# Fitting a nanobody to a DUF1579 protein

The surface this nanobody covers is a stretch of β-strands and neighbouring loops on a bacterial DUF1579 domain-containing protein. It mixes aromatic, polar and charged side chains, and the binder meets it mainly through CDR3, its third binding loop.

The target sequence: MPQFSATRDANTPNDGRADFDPLFGRWNVHHRRLQKRLEGDTNWDEFSGVSEMRPLMDGLGNVDDNLLELPSGTYRAVTLRTFDPATKLWSIWWIDGRNPSVIDVPVRGAFKDGVGIFASEDTFNGRPIIVHYIWSEITANTARWQQAFSPDDGKTWEFNWDMRFTRAD

The starting nanobody (VHH): EVQLVESGGGLVQPGGSLTLSCAASGFTVGTANMAWYRQAPGKKRELVAGIDVKGRLLYMDSVKGRFTISRDNAKNSVYLQMNSLRAEDTAVYYCATFNASAPDDDAVWGQGTLVTVSS

In silico complex, binder last:
Amino acid sequence: MPQFSATRDANTPNDGRADFDPLFGRWNVHHRRLQKRLEGDTNWDEFSGVSEMRPLMDGLGNVDDNLLELPSGTYRAVTLRTFDPATKLWSIWWIDGRNPSVIDVPVRGAFKDGVGIFASEDTFNGRPIIVHYIWSEITANTARWQQAFSPDDGKTWEFNWDMRFTRAD
Amino acid sequence: EVQLVESGGGLVQPGGSLTLSCAASGFTVGTANMAWYRQAPGKKRELVAGIDVKGRLLYMDSVKGRFTISRDNAKNSVYLQMNSLRAEDTAVYYCATFNASAPDDDAVWGQGTLVTVSS
Repeated sequence: MPQFSATRDANTPNDGRADFDPLFGRWNVHHRRLQKRLEGDTNWDEFSGVSEMRPLMDGLGNVDDNLLELPSGTYRAVTLRTFDPATKLWSIWWIDGRNPSVIDVPVRGAFKDGVGIFASEDTFNGRPIIVHYIWSEITANTARWQQAFSPDDGKTWEFNWDMRFTRAD
Repeated sequence: EVQLVESGGGLVQPGGSLTLSCAASGFTVGTANMAWYRQAPGKKRELVAGIDVKGRLLYMDSVKGRFTISRDNAKNSVYLQMNSLRAEDTAVYYCATFNASAPDDDAVWGQGTLVTVSS
């Protein structure tokens, strides 16, 4: 089934700018999200969602629009991604539709060998943390995204959000 | 134990002023993103003002120029100065942390302080 595509030609550099192209289109998403983070919690919310990813800026960026069917309240969120040809890095912003004016530092990174790792330094209730977004297990019809926090400068990691994508069309 | 305690709410006439205070314990406000939210009866909780760890400020459009958020690291407290109050500002006001790269479910919330603007 046709999905969205970016315009690419023989002169398009092979520098990582096309690495999100397999993710364009419509997806059903199964979410597992830890209820309390960095507290040793073992209680997870499991819920459904949908995601639609489209190219922007002639393929130098993309956006997804997400519906999250969280039991405590359904909401929307957007991810904006941009590629910097000078550094060959992606920047990724998650924008929560419940607070859309709150846009902070992006995670930054790139794909290597089919796995994308994107990182930022942030704070969590007054604690310094490292945030990872991880894309993996990408095929024509599936993908996986995970979030992890480190409260100790990368020594230990709490994986606290897991999204499993299945292509909707 | 991490706590936020709001104070300073009350009854005020339209056009009046109030200062809300939020005292934090168990963490340092200077290394946290802090915000004031409000919730009017029958409405969703909404962000009013925020101050991040870098001191960057955010205000909802309807309070710009009337409300000021500030932080006093020595007193481990956050304040909301509210001027030119209107009836539409009537709500319970909550102090909270916020975590822009994570869902708000993990935020530390205070108990709230009621502000009533009525003639």

All structures and outcomes here are computed predictions, with no measurements behind them. Residues are numbered sequentially along each chain, without an antibody numbering scheme. Each mutant makes one change to the current lead, the best design so far, and is compared with it.

## The middle of CDR3

The binder's Ser101 hydrogen-bonds to the target's Asp122. Would Ser101His be a step backward for this binder?

Prediction: No, a large step forward, and this mutant becomes the lead. His101 rests against the target's Val131, Tyr133 and Phe149, hydrogen-bonds to Tyr133, and makes a backbone hydrogen bond with Gln147. A ring with polar nitrogens probably suits this largely aromatic strand surface, which serine is too short to cover.

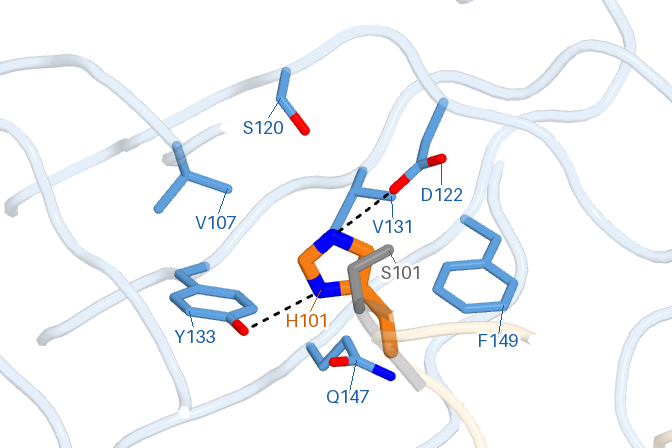
Ser101His, with the old side chain in gray, the new one in orange, and target residues including Asp122, Val131, Tyr133 and Phe149 in blue. Throughout, dashed lines are the polar contacts of just the one model drawn; some don't hold up in repeat predictions, and the text doesn't count them.

Nearby, the binder's Asn99 lies against the target's Phe124 and hydrogen-bonds to both the backbone and side chain of Asn125. Does Asn99Met leave binding unchanged?

Prediction: No, binding drops sharply. The mutant cannot be placed reliably on the target, so its contacts are unknown. Methionine lacks the amide that makes those hydrogen bonds, a likely cause.

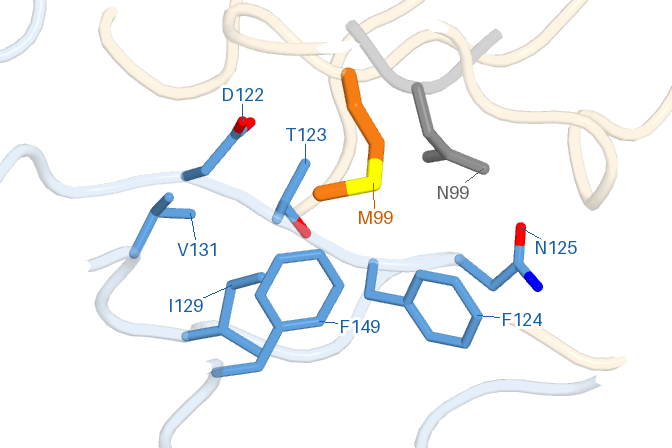
Asn99Met beside the target's Phe124 and Asn125.

The binder's Pro103 sits against the target's Arg33 and Arg37. How would you describe the impact of Pro103Leu on binding?

Prediction: Negative, most likely. Leucine keeps the target's Arg37 and trades Arg33 for Phe149, while the binder's Thr31 loses its packing against the target's Gly126. Proline's rigidity may help hold the loop in shape.

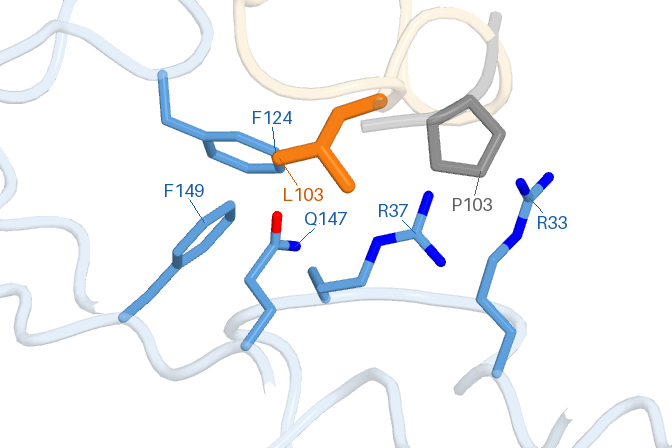
Pro103Leu with the target's Arg33, Arg37 and Phe149.

The binder's Ala100 touches the target's Asp104. Relative to the current lead, would Ala100Asn be expected to raise or lower binding?

Prediction: Raise it, most likely, and the change joins Ser101His in the lead. Asn100 still touches the target's Asp104 and now also reaches Asp122, forming a hydrogen bond. The amide plausibly gives this acid a partner again, a role Ser101 plays in the starting design.

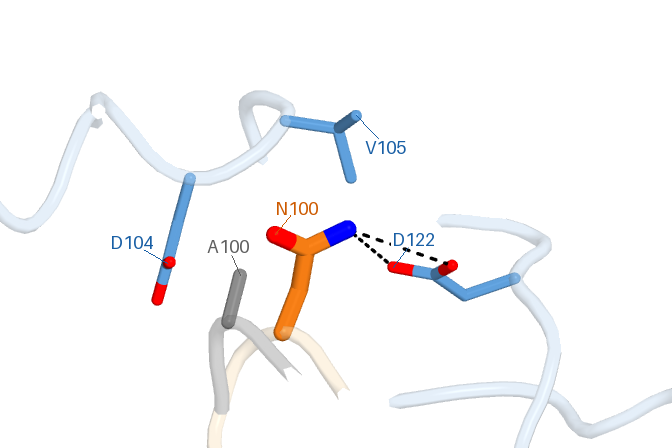
Ala100Asn with the target's Asp104, Val105 and Asp122.

## CDR2 and CDR1

Arg56, in the binder's CDR2, has no lasting contact with the target. Is Arg56Tyr better, worse, or the same as the current lead?

Prediction: Worse, so arginine stays. Tyrosine finds no consistent partner either, and the contacts do not explain the loss.

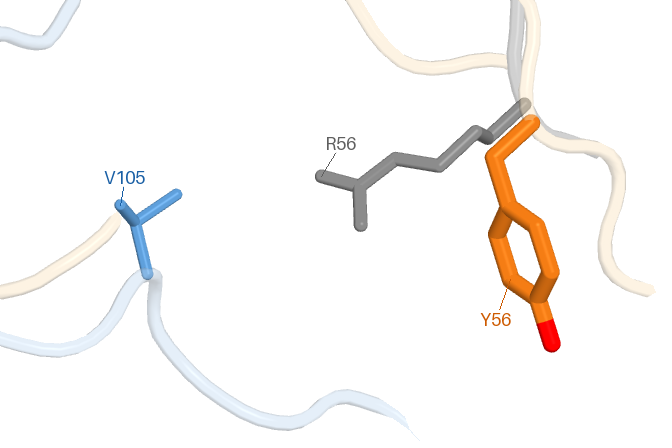
Arg56Tyr shown with the target's Val105.

Also in CDR2, Leu58 only grazes the target's Val102 in the current lead. Would Leu58Gln set the binder back?

Prediction: No, it is more like standing still, and the lead keeps leucine. Glutamine makes the same faint contact, which suggests that polarity matters little at this edge of the interface.

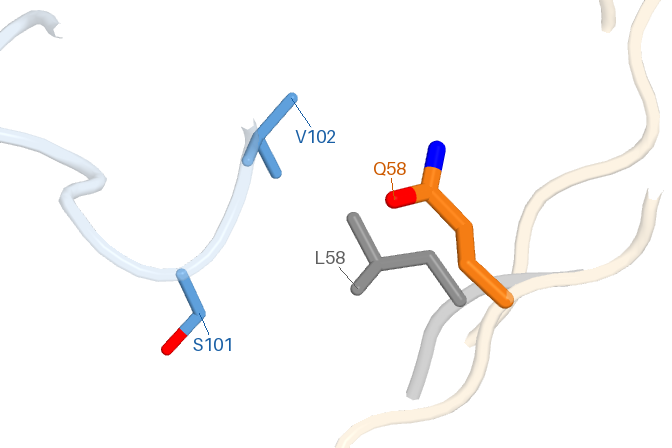
Leu58Gln near the target's Ser101 and Val102.

Ala32, in CDR1, lightly brushes the target's Thr123, Asn125 and Gly126. Does binding stay the same with Ala32Tyr?

Prediction: No, it goes down a long way. Tyrosine presses against the target's Asn125 and Gly126 and hydrogen-bonds to the Asn125 backbone. The binder's Ala102 and Pro103 also gain contact with the target's Phe124 and Arg33, respectively.

However, the binder's Thr31 loses its hydrogen bond to the target's Gly126, and the binder's Thr97 loses both its bond and its packing with Asn125. The bulky ring seems to displace interactions worth more than those it adds.

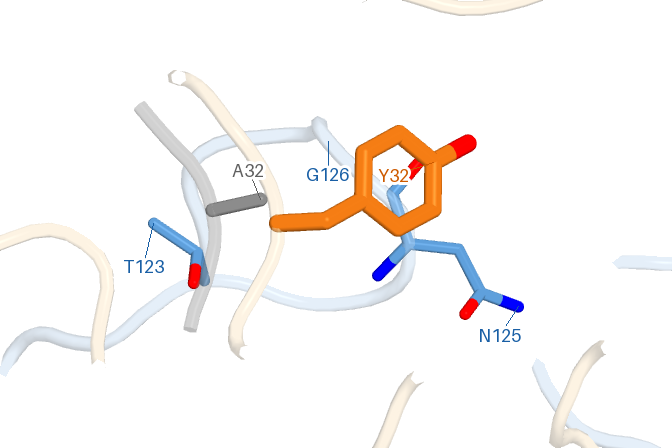
Ala32Tyr beside the target's Thr123, Asn125 and Gly126.

## The flanks of CDR3

The binder's Asp106 forms a salt bridge with the target's Arg37 and hydrogen-bonds to that residue's backbone. It also lies against Arg37 and Phe124, and its own backbone bonds to the target's Asn125. What impact would Asp106Thr have?

Prediction: Negative, most likely. Threonine keeps the Phe124 and Asn125 contacts but lets go of Arg37. The binder's Asp105 also loses its backbone bond to the target's Lys36, although Pro103 gains contact with the target's Arg33. A neutral side chain is probably a poor substitute for a carboxylate facing arginine.

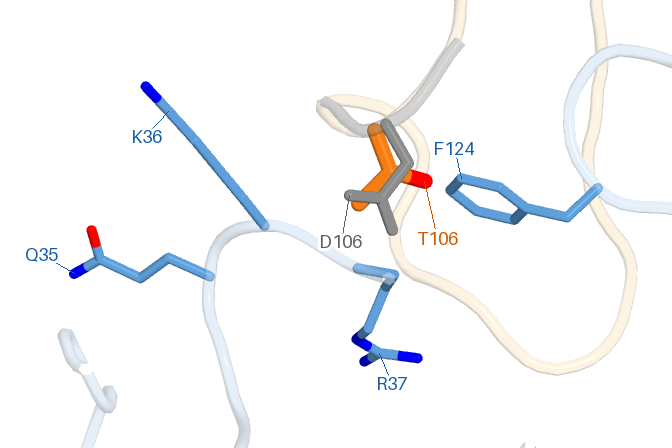
Asp106Thr with the target's Lys36, Arg37 and Phe124.

At the start of CDR3, Thr97 nestles against the target's Asn125 and hydrogen-bonds to it. Should Thr97Asp raise or lower binding relative to the current lead?

Prediction: Lower it, most likely by a lot. No dependable model of the complex emerges. Aspartate lacks threonine's hydroxyl donor and methyl group, and its charge may be costly to bury here.

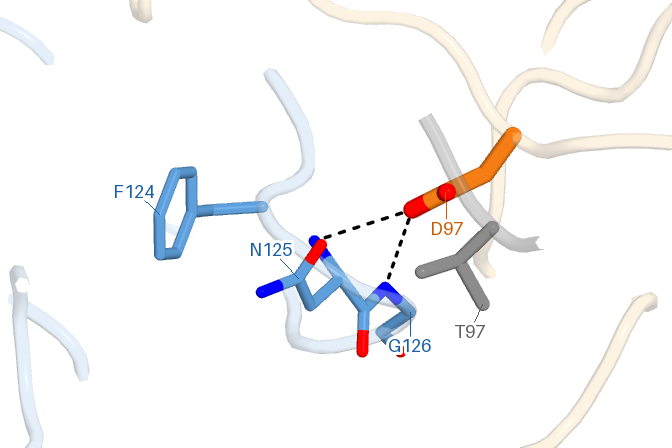
Thr97Asp with the target's Phe124, Asn125 and Gly126.

On the opposite flank, the binder's Ala107 makes only glancing contact with the target's Asn125. Is Ala107Val better, worse, or the same for binding?

Prediction: Much worse. Valine has no persistent target contact, while the binder's Pro103 picks up the target's Arg33. These small shifts do not account for so large a drop, though valine's branching close to the backbone might disturb the loop.

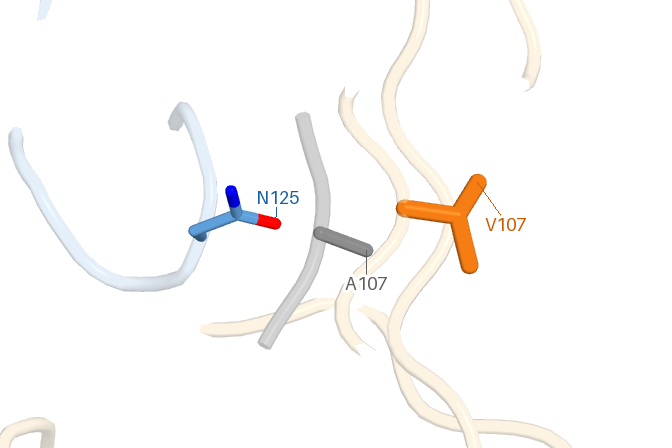
Ala107Val shown with the target's Asn125.

The lead therefore still has Ala107, just within reach of the target's Asn125. Would Ala107Asn be a step backward?

Prediction: No, a step forward, and the change is carried into the lead. Asparagine also only skims Asn125, so the contacts leave the gain unexplained. Size alone cannot be valine's problem, and perhaps a polar side chain that branches farther out better suits the loop's shape.

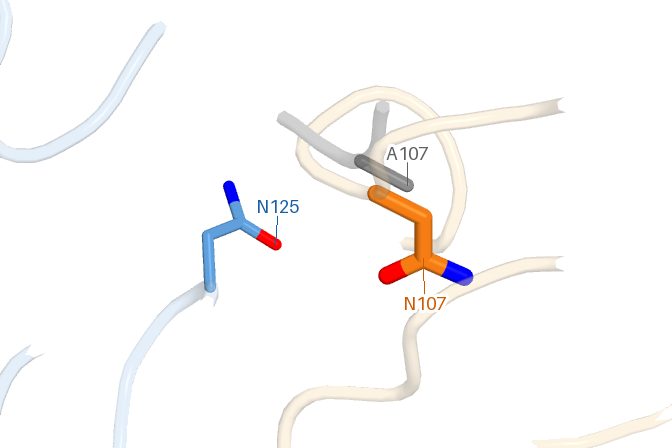
Ala107Asn shown with the target's Asn125.

The binder's Asn99 still rests on the target's Phe124 and hydrogen-bonds to Asn125. Does Asn99Asp leave binding unchanged?

Prediction: No, binding falls steeply. As with methionine, there is no trustworthy bound structure to inspect. Aspartate has nearly the shape of asparagine, but it is charged and its side chain cannot donate a hydrogen bond. Together, the two mutants suggest that this site needs the neutral amide.

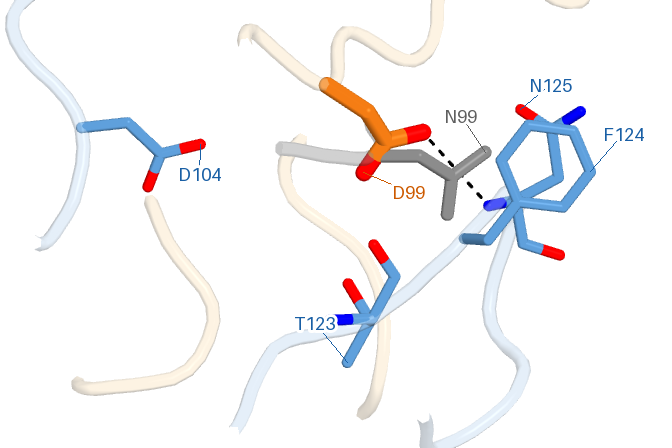
Asn99Asp with the target's Asp104, Phe124 and Asn125.

## Beside the target's Thr123 and Lys36

Val53, in CDR2, leans on Thr123 in a target strand. How would you describe the effect of Val53Asn on binding?

Prediction: Negligible, most likely, and valine stays. Asparagine leans on the same threonine, so this contact apparently accepts a compact side chain whether polar or nonpolar.

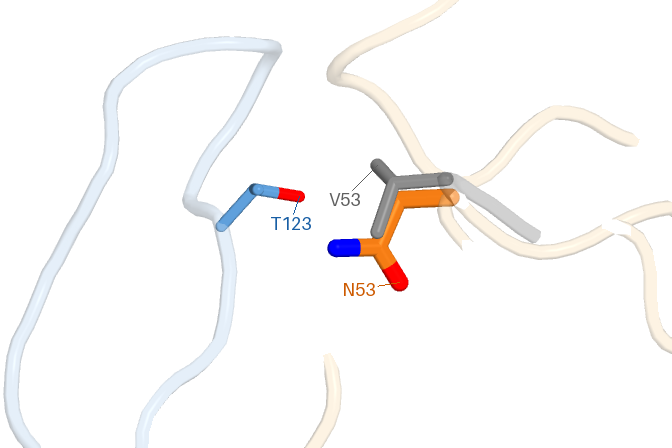
Val53Asn beside the target's Thr123.

Asp105, in CDR3, hydrogen-bonds through its backbone to the target's Lys36. Would Asp105Asn be expected to raise or lower binding?

Prediction: Neither; binding likely stays about the same, and the lead keeps aspartate. Asparagine retains the backbone bond and adds a hydrogen bond to the backbone of the target's Gln35, with no evident benefit. The negative charge seems dispensable here, unlike that of the binder's Asp106.

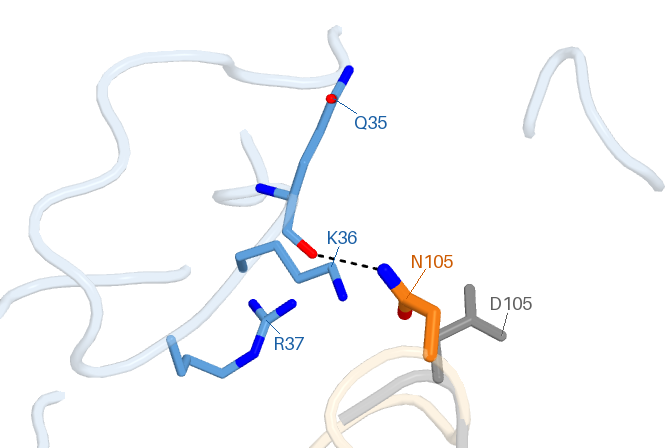
Asp105Asn with the target's Gln35, Lys36 and Arg37.

## Between the target's Asp104 and Asp122

In the current lead, CDR3's Asn100 touches the target's Asp104, Val105 and Asp122, and hydrogen-bonds to Asp122. Is Asn100Thr better, worse, or the same?

Prediction: Worse. Threonine preserves the Asp104 contact and the hydrogen bond, but no longer fits snugly against the target's Val105 and Asp122. Its shorter reach probably leaves this space less well filled.

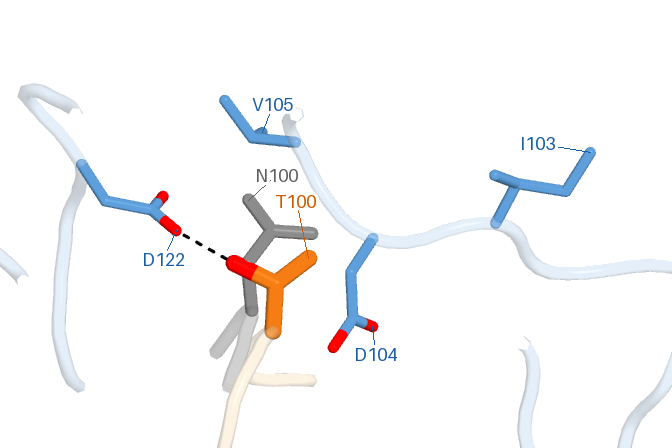
Asn100Thr with the target's Asp104, Val105 and Asp122.

That leaves the binder's Asn100 between the two target acids, bonded to Asp122. Would Asn100Lys be a step backward?

Prediction: Yes, binding worsens. Lysine touches the target's Asp104 and hydrogen-bonds to the backbone of its Val105, but loses Asp122. The binder's His101 also loses a backbone bond to the target's Asp104. No salt bridge appears despite the nearby acids, so fit seems to matter more here than opposite charge.

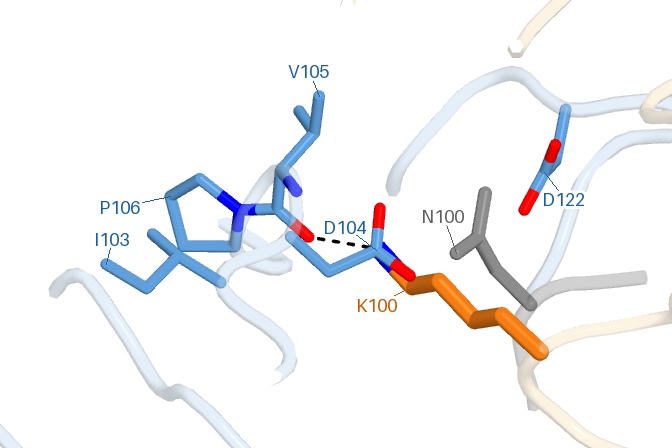
Asn100Lys with the target's Asp104, Val105 and Asp122.

## The whole interface

The best design in the series is Ala100Asn/Ser101His/Ala107Asn. Its interface is modelled with confidence, and it is predicted to bind far better than the starting nanobody.

Its sequence: EVQLVESGGGLVQPGGSLTLSCAASGFTVGTANMAWYRQAPGKKRELVAGIDVKGRLLYMDSVKGRFTISRDNAKNSVYLQMNSLRAEDTAVYYCATFNNHAPDDDNVWGQGTLVTVSS

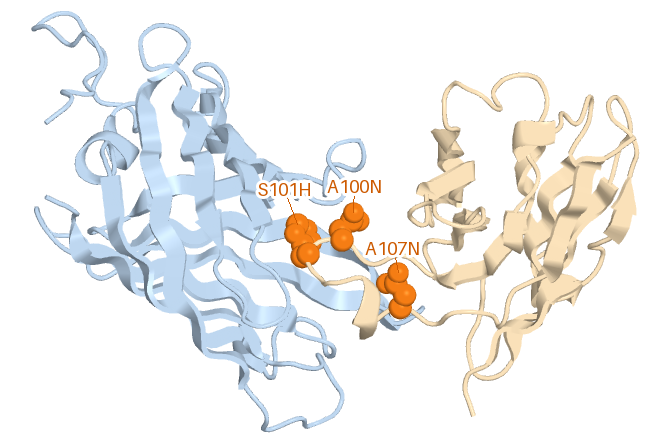
The final complex, with the target in pale blue, the binder in pale orange, and the side chains changed by Ala100Asn/Ser101His/Ala107Asn as orange spheres.

The predictions favor an interface carried by CDR3. Binder position 101 does well with a ring that can hydrogen-bond, here histidine against the target's Val131, Tyr133 and Phe149. At binder position 100, asparagine combines close packing with a bond to the target's Asp122 and outranks alanine, threonine and lysine. Asparagine is also preferred at binder position 107, for less clear reasons.

Around the target's Asn125, the predictions favor neutral hydrogen-bonding groups: the hydroxyl of the binder's Thr97 and the amide of its Asn99. Facing the target's Arg37, they favor an acid at binder position 106 and proline at 103. Binder positions 53, 58 and 105 tolerate the amides tried, without a gain.

The changes to avoid most in the binder are a bulky ring at 32, a negative charge at 97, loss of the amide at 99, and valine at 107. Its Arg56 is also better kept than swapped for tyrosine. On this surface, a new contact is not expected to help if it disrupts the hydrogen bonds around the target's Asn125 and Gly126.